Editing a minibinder against a DUF6950 domain-containing protein

The target, a DUF6950 domain-containing protein from the Rhizobium/Agrobacterium group: MTDISEMLKAYLAEAEDAPMVWGESDCSTWPAKWVERVRGVSVPLPAWSSREEAHALMRDTGSLVSLWDEALSECGIYETAVPSIGDVGVILSHAHGEAGGIFIDGGYFAWRAEPTGYRILRPRQNTIVKVWSIQ

The starting binder: HEEEVRRRRFIEAELEEIERMIEKFQRLLAKLASSGGLDPEQVEKLQEQLDKYIDAYEFLQNRIEEAARRRRRRQ

The predicted pose of the binder on its target:
Amino acid sequence: MTDISEMLKAYLAEAEDAPMVWGESDCSTWPAKWVERVRGVSVPLPAWSSREEAHALMRDTGSLVSLWDEALSECGIYETAVPSIGDVGVILSHAHGEAGGIFIDGGYFAWRAEPTGYRILRPRQNTIVKVWSIQ
Amino acid sequence: HEEEVRRRRFIEAELEEIERMIEKFQRLLAKLASSGGLDPEQVEKLQEQLDKYIDAYEFLQNRIEEAARRRRRRQ
């Protein structure tokens, strides 16, 4: 039995002062590596090394949701309707379109931010695009 | 025409300031969540302020979009 809350606290703490690096720890890869840590699987995202490459891949796939749908289903991580602590998901931000992140305690959502750290908000229900269950 | 340009620039400046406030509140929420030292009521009050700024942002964006739609419909 894994204590996801304790693991998530540690994961957030690791990011707090860490620089955001496209392709290694960004709004797509940061939640994917969380899934890998919790589930012990490899999430098969394509590689990128810049903002421009990341956006091109999302455009080719159609969206961040489509990119994650393909990758997560291949490693046995499936959609759920209601987010729980530790689930990963995509929301529509007020100014920046789709943002990938991790649901935390209290209905809040955390996503990786430039230049370091992460941001938090409580997403309105109509802005939650898709959620995948961590378990 | 020139009045419309001045009004748009004013609204765009307001949007930039609102976005800066939104980022400040989102990062403050992250610091509070990481520290574990503040009570949930304080966090909830900050989220309420953040929601007000998000509402203001969306209201102004809609005003710009509606003005653009009105121009296109007129001869």

All structures and binding effects described here were predicted by computer, and none was measured in a laboratory.

1. The first mutant, I54F/Y57E, altered the binder's second helix. The starting design, serving as the parent, had no reliable placement on the target, so neither old residue had known contacts. The mutant ranked worse. It also lacked a dependable pose, leaving no structural explanation.

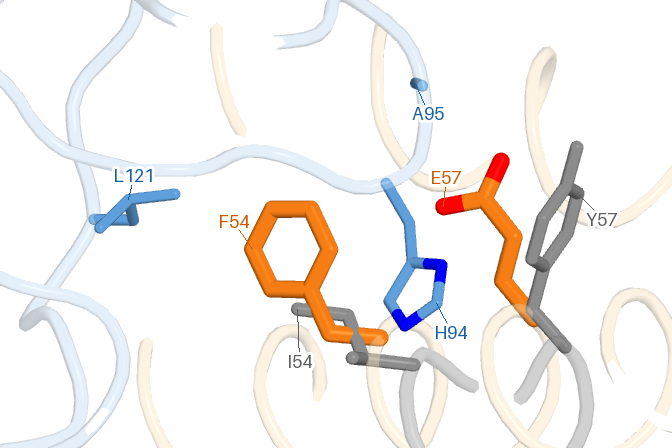
I54F/Y57E near the target's His94, Ala95 and Leu121, with old side chains in gray, new ones in orange and target residues in blue. Dashes in these pictures mark polar contacts in a single prediction; the text counts only contacts that most of the models share.

2. Q26F put an aromatic ring in the first helix, replacing a glutamine whose partners were likewise unknown. The edit was computed to be unfavorable. The binder's position stayed uncertain, so the loss could not be traced to a contact.

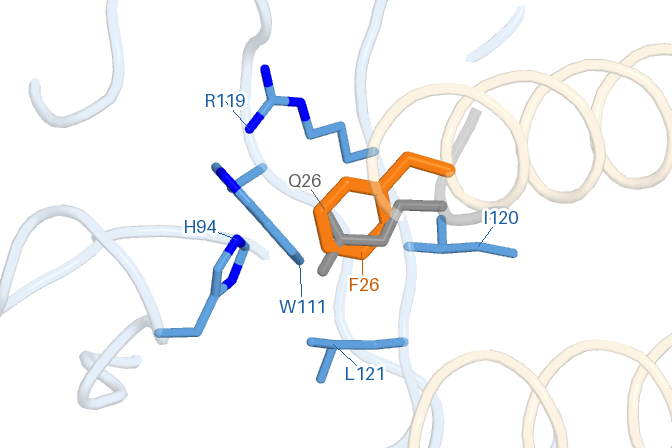
Q26F with the target's His94, Trp111, Arg119, Ile120 and Leu121.

3. D55N removed a negative charge from the second helix, where Asp55 had no established partner. This mutant was a poorer predicted binder. Its placement was again too doubtful to show why.

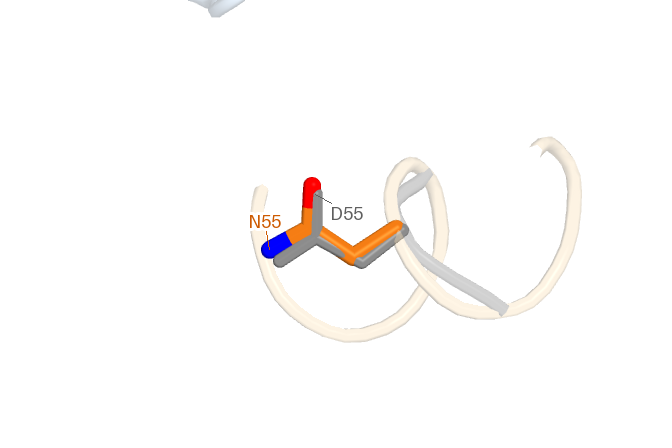
D55N, with the old binder laid onto the new pose and no target residue close enough to draw.

4. E23H/L29F replaced two first-helix residues, neither with trustworthy contacts. Together the edits were predicted to be damaging. No convincing pose emerged, and their effects could not be separated.

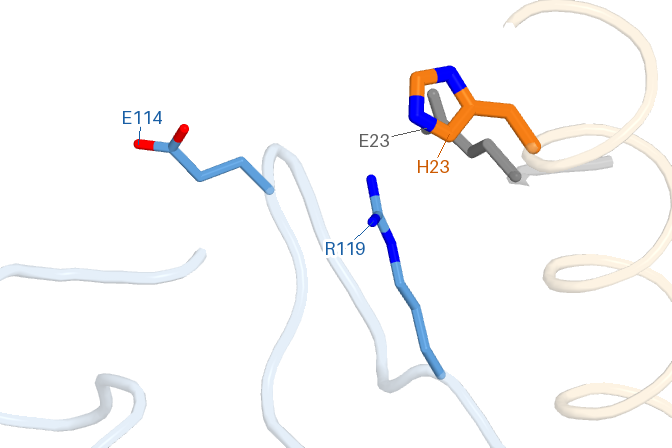
E23H with the target's Glu114 and Arg119.

5. Q61Y exchanged a second-helix glutamine, also without known contacts, for tyrosine. The mutant ranked far better and became the parent. The binder now had a credible pose, with Tyr61 resting against His94 in a target loop. A broad, rigid ring probably offered that histidine a better packing surface than a flexible amide had.

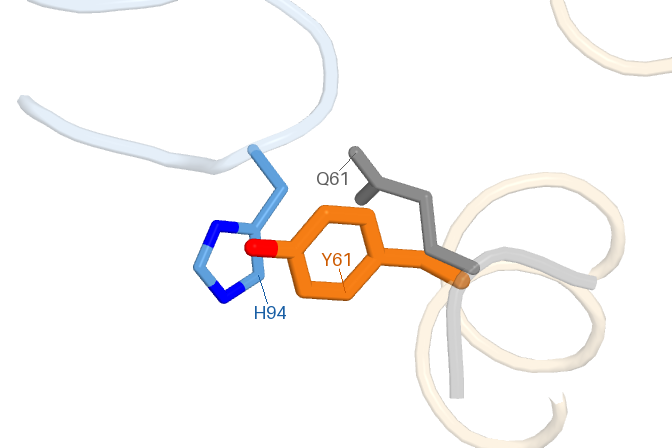
Q61Y with the target's His94.

6. Y57R replaced a tyrosine one helical turn from the binder's Tyr61. It had packed against the target's His94 and Ala95 and hydrogen-bonded to the His94 backbone. The mutant was predicted to bind far worse. The pose became unreliable again, suggesting that a flexible, charged chain could not substitute for the ring against this loop.

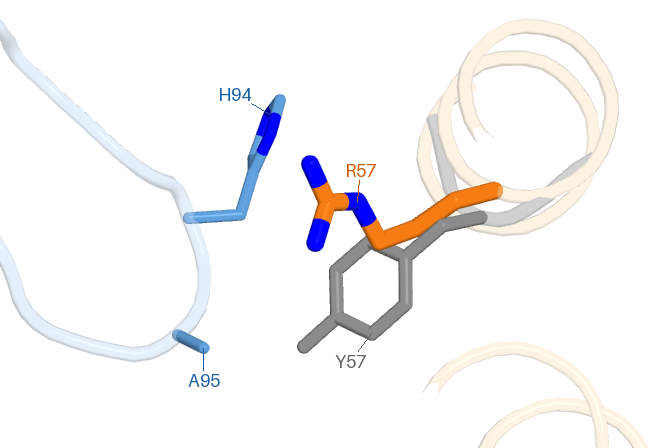
Y57R with the target's His94 and Ala95.

7. A33F enlarged a first-helix alanine that had only grazed the target's Tyr118 and Ile120. The edit was computed to be highly favorable and was carried forward. Phe33 lay against the target's Ile104, Tyr108 and Ile120, probably covering a hydrophobic patch that a methyl group could hardly reach. The binder's Ser34 traded its hydrogen bond to the target's Tyr118 for one to Glu16, and Tyr61 lost touch with the target's His94.

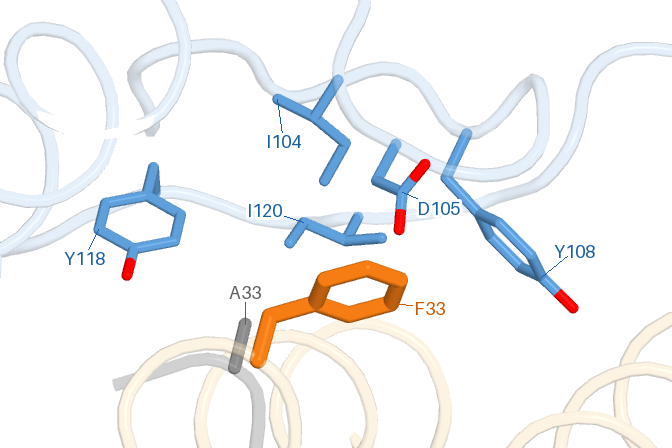
A33F with the target's Ile104, Asp105, Tyr108, Tyr118 and Ile120.

8. I22R placed a positive charge in the first helix, where Ile22 had leaned on the target's His94. The result was a much poorer predicted binder than the Q61Y/A33F parent. As with Y57R, no dependable pose survived. Arginine may have been too long and polar for the space beside this histidine.

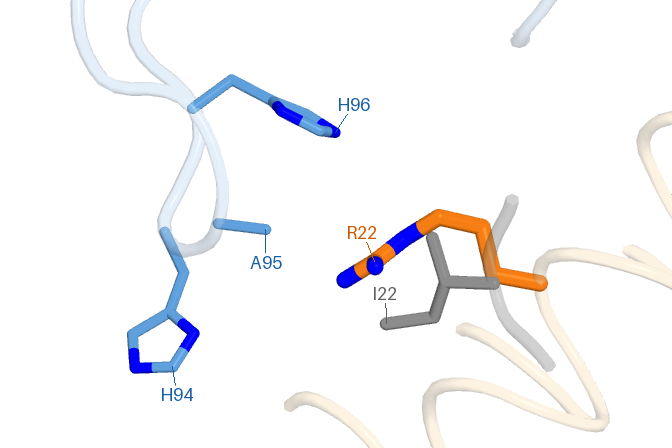
I22R with the target's His94, Ala95 and His96.

9. E4L/Q26F changed two first-helix positions. Glu4 had no lasting contact, whereas Gln26 packed against the target's Trp111, Arg119, Ile120 and Leu121, hydrogen-bonded to Arg119 and formed a backbone-to-backbone hydrogen bond with Ile120. The pair was predicted to be tolerated, ranking about level with the parent, and was not kept. Leu4 also made no steady contact. Phe26 kept the backbone bond and reached His96, but gave up the Arg119 bond and the Ile120 packing. New contacts between the second helix and the target's His94 and Ala95 may have offset the losses.

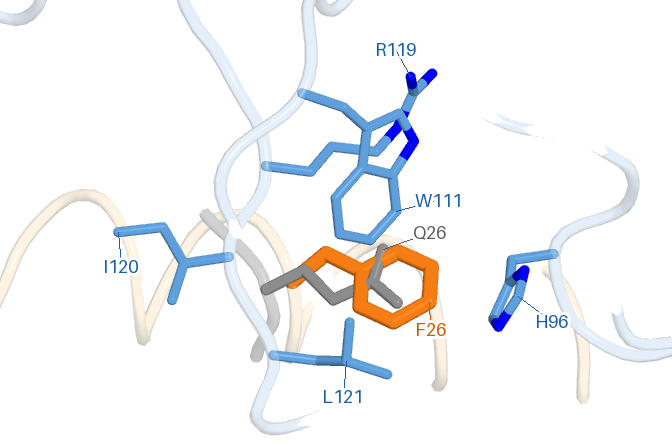
Q26F with the target's His96, Trp111, Arg119, Ile120 and Leu121.

10. Q26K/I54V replaced that same glutamine and shortened Ile54, which had touched the target's His94. The mutant ranked far worse. Lys26 hydrogen-bonded to the target's His96 but no longer to Arg119, Val54 touched Ala95 instead, and the binder's Leu50 left the target's Leu121. Repulsion between Lys26 and Arg119 was a plausible cause, although neither edit was tested alone.

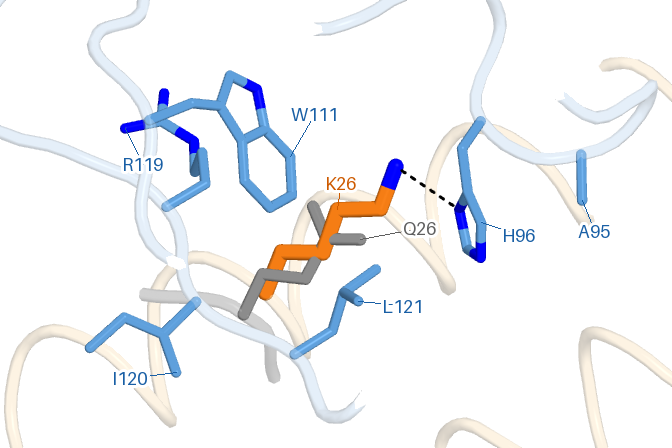
Q26K with the target's Ala95, His96, Trp111, Arg119, Ile120 and Leu121.

11. S34N altered the first-helix serine that hydrogen-bonded to the target's Glu16. Predicted binding was essentially unchanged, and the parent stayed. Asn34 touched Glu16 without the hydrogen bond, which suggested that this bond contributed little.

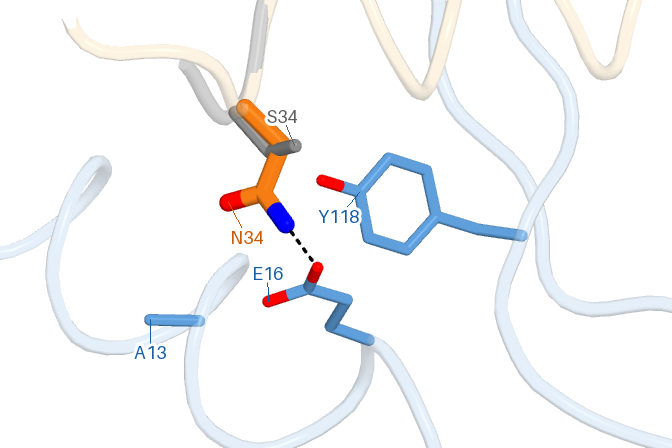
S34N with the target's Ala13, Glu16 and Tyr118.

12. Q26F/L50A replaced Gln26, the partner of the target's Arg119, and trimmed a second-helix leucine that packed on the target's Leu121. The combination was computed to be unfavorable. Phe26 sat as in mutant 9, Ala50 made no steady contact, and the binder's Arg27 lost its hydrogen bonds to the backbone of the target's Glu114 and Thr116. Those bonds may have mattered more than the leucine contact, which mutant 9 had also lost without a net penalty.

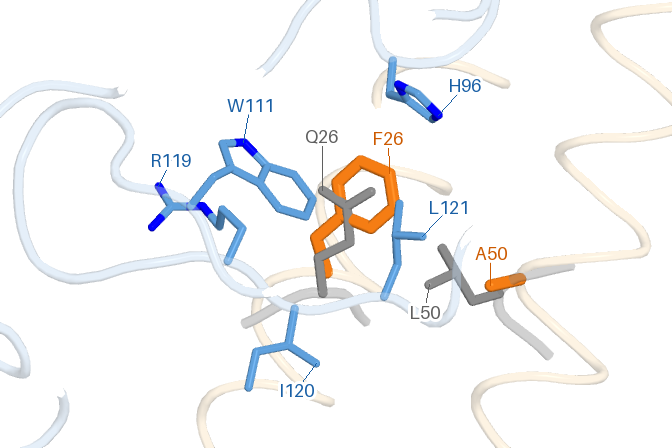
Q26F/L50A with the target's His96, Trp111, Arg119, Ile120 and Leu121.

13. I54D put an acid in place of the isoleucine touching the target's His94. The mutant ranked about the same and was not adopted. Asp54 formed a salt bridge with the target's Arg124, and the binder's Glu58 and Tyr61 engaged His94. These gains apparently balanced lost packing, including that against the target's Arg119 and Leu121.

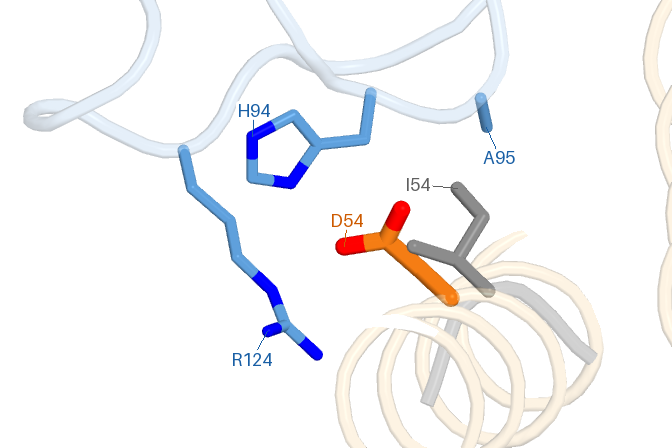
I54D with the target's His94, Ala95 and Arg124.

14. Q26E/V43L made the glutamine beside the target's Arg119 acidic and lengthened a second-helix valine that packed against the target's Tyr108. The pair was predicted to be advantageous, and this mutant became the parent. Glu26 preserved the glutamine's packing and backbone bond while making a salt bridge to Arg119 and a hydrogen bond to the target's His96. The binder's Glu23 lost its own bridge to Arg119, Leu43 only brushed Tyr108, and the second helix gained contacts with His94 and His96. Charge complementarity at position 26 was a likely reason, but the edits shared the credit.

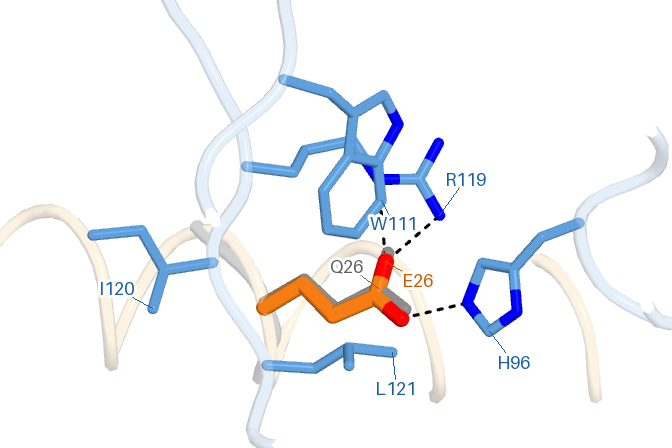
Q26E with the target's His96, Trp111, Arg119, Ile120 and Leu121.

15. E26F/R27K replaced that glutamate, bonded to the target's Arg119 and His96, along with its neighbor. Arg27 had packed on Arg119 and hydrogen-bonded to the backbone of the target's Glu114 and Thr116. The mutant was predicted to bind far worse. Phe26 made neither of the glutamate's side-chain bonds, and Lys27 held only Glu114. Lysine's single amino group probably could not span the loop as arginine's broad guanidinium group had.

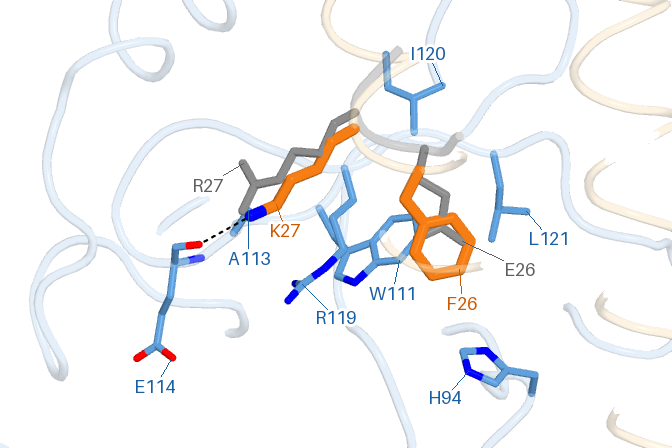
E26F/R27K with the target's His94, Trp111, Ala113, Glu114, Arg119, Ile120 and Leu121.

16. E26F alone replaced the glutamate linking the target's Arg119 and His96. It ranked worse, though by less than mutant 15, implying that R27K had added damage there. Phe26 still packed against the target's His96, Trp111, Arg119 and Leu121, and the binder's Glu23 regained its salt bridge to Arg119. The ring apparently could not make up for the polar bonds at position 26, or for accompanying losses of second-helix packing.

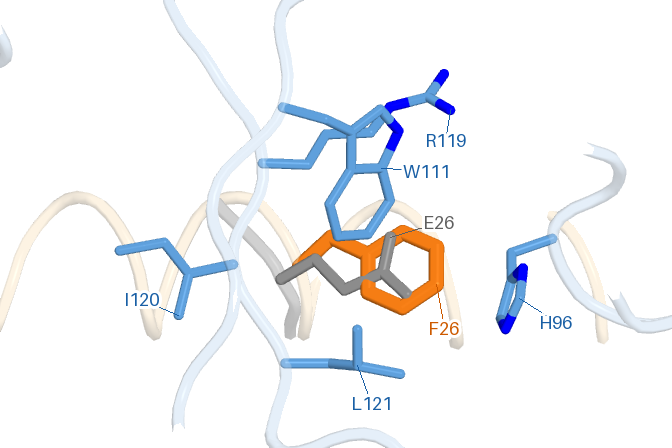
E26F with the target's His96, Trp111, Arg119, Ile120 and Leu121.

The best design was mutant 14, carrying Q26E/A33F/V43L/Q61Y. It ranked far better than the start and had a confidently predicted interface.

Its sequence: HEEEVRRRRFIEAELEEIERMIEKFERLLAKLFSSGGLDPEQLEKLQEQLDKYIDAYEFLYNRIEEAARRRRRRQ

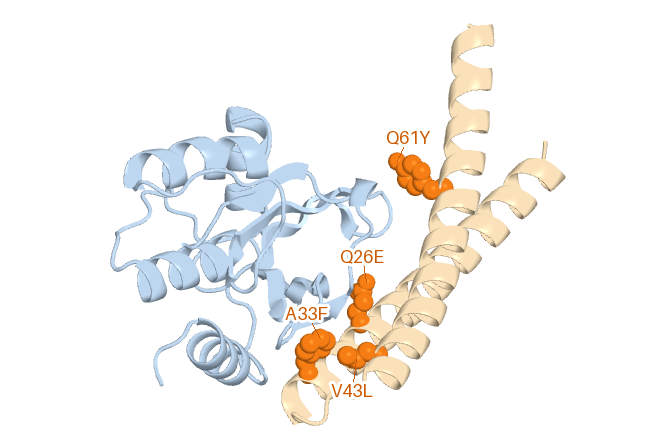
The whole final complex, with the target in pale blue, the binder in pale orange and side chains that differ from the start as orange spheres.

The predictions favored aromatic side chains in two regions of the binder: Phe33 on the target's Ile104, Tyr108 and Ile120, and Tyr57 and Tyr61 against its His94 loop. They also favored Glu26, which joined packing to polar bonds with the target's Arg119 and His96, and Arg27, which held the backbone of the Glu114–Thr116 loop. The binder's Glu44, Asp51 and Asp55 formed salt bridges with the target's Arg122 or Arg124, though their individual worth was not established. Position 34 tolerated asparagine, and position 54 aspartate. The predictions argued against arginine at binder positions 22 and 57, phenylalanine in place of Glu26, lysine in place of Arg27 and, less certainly, a positive charge at position 26.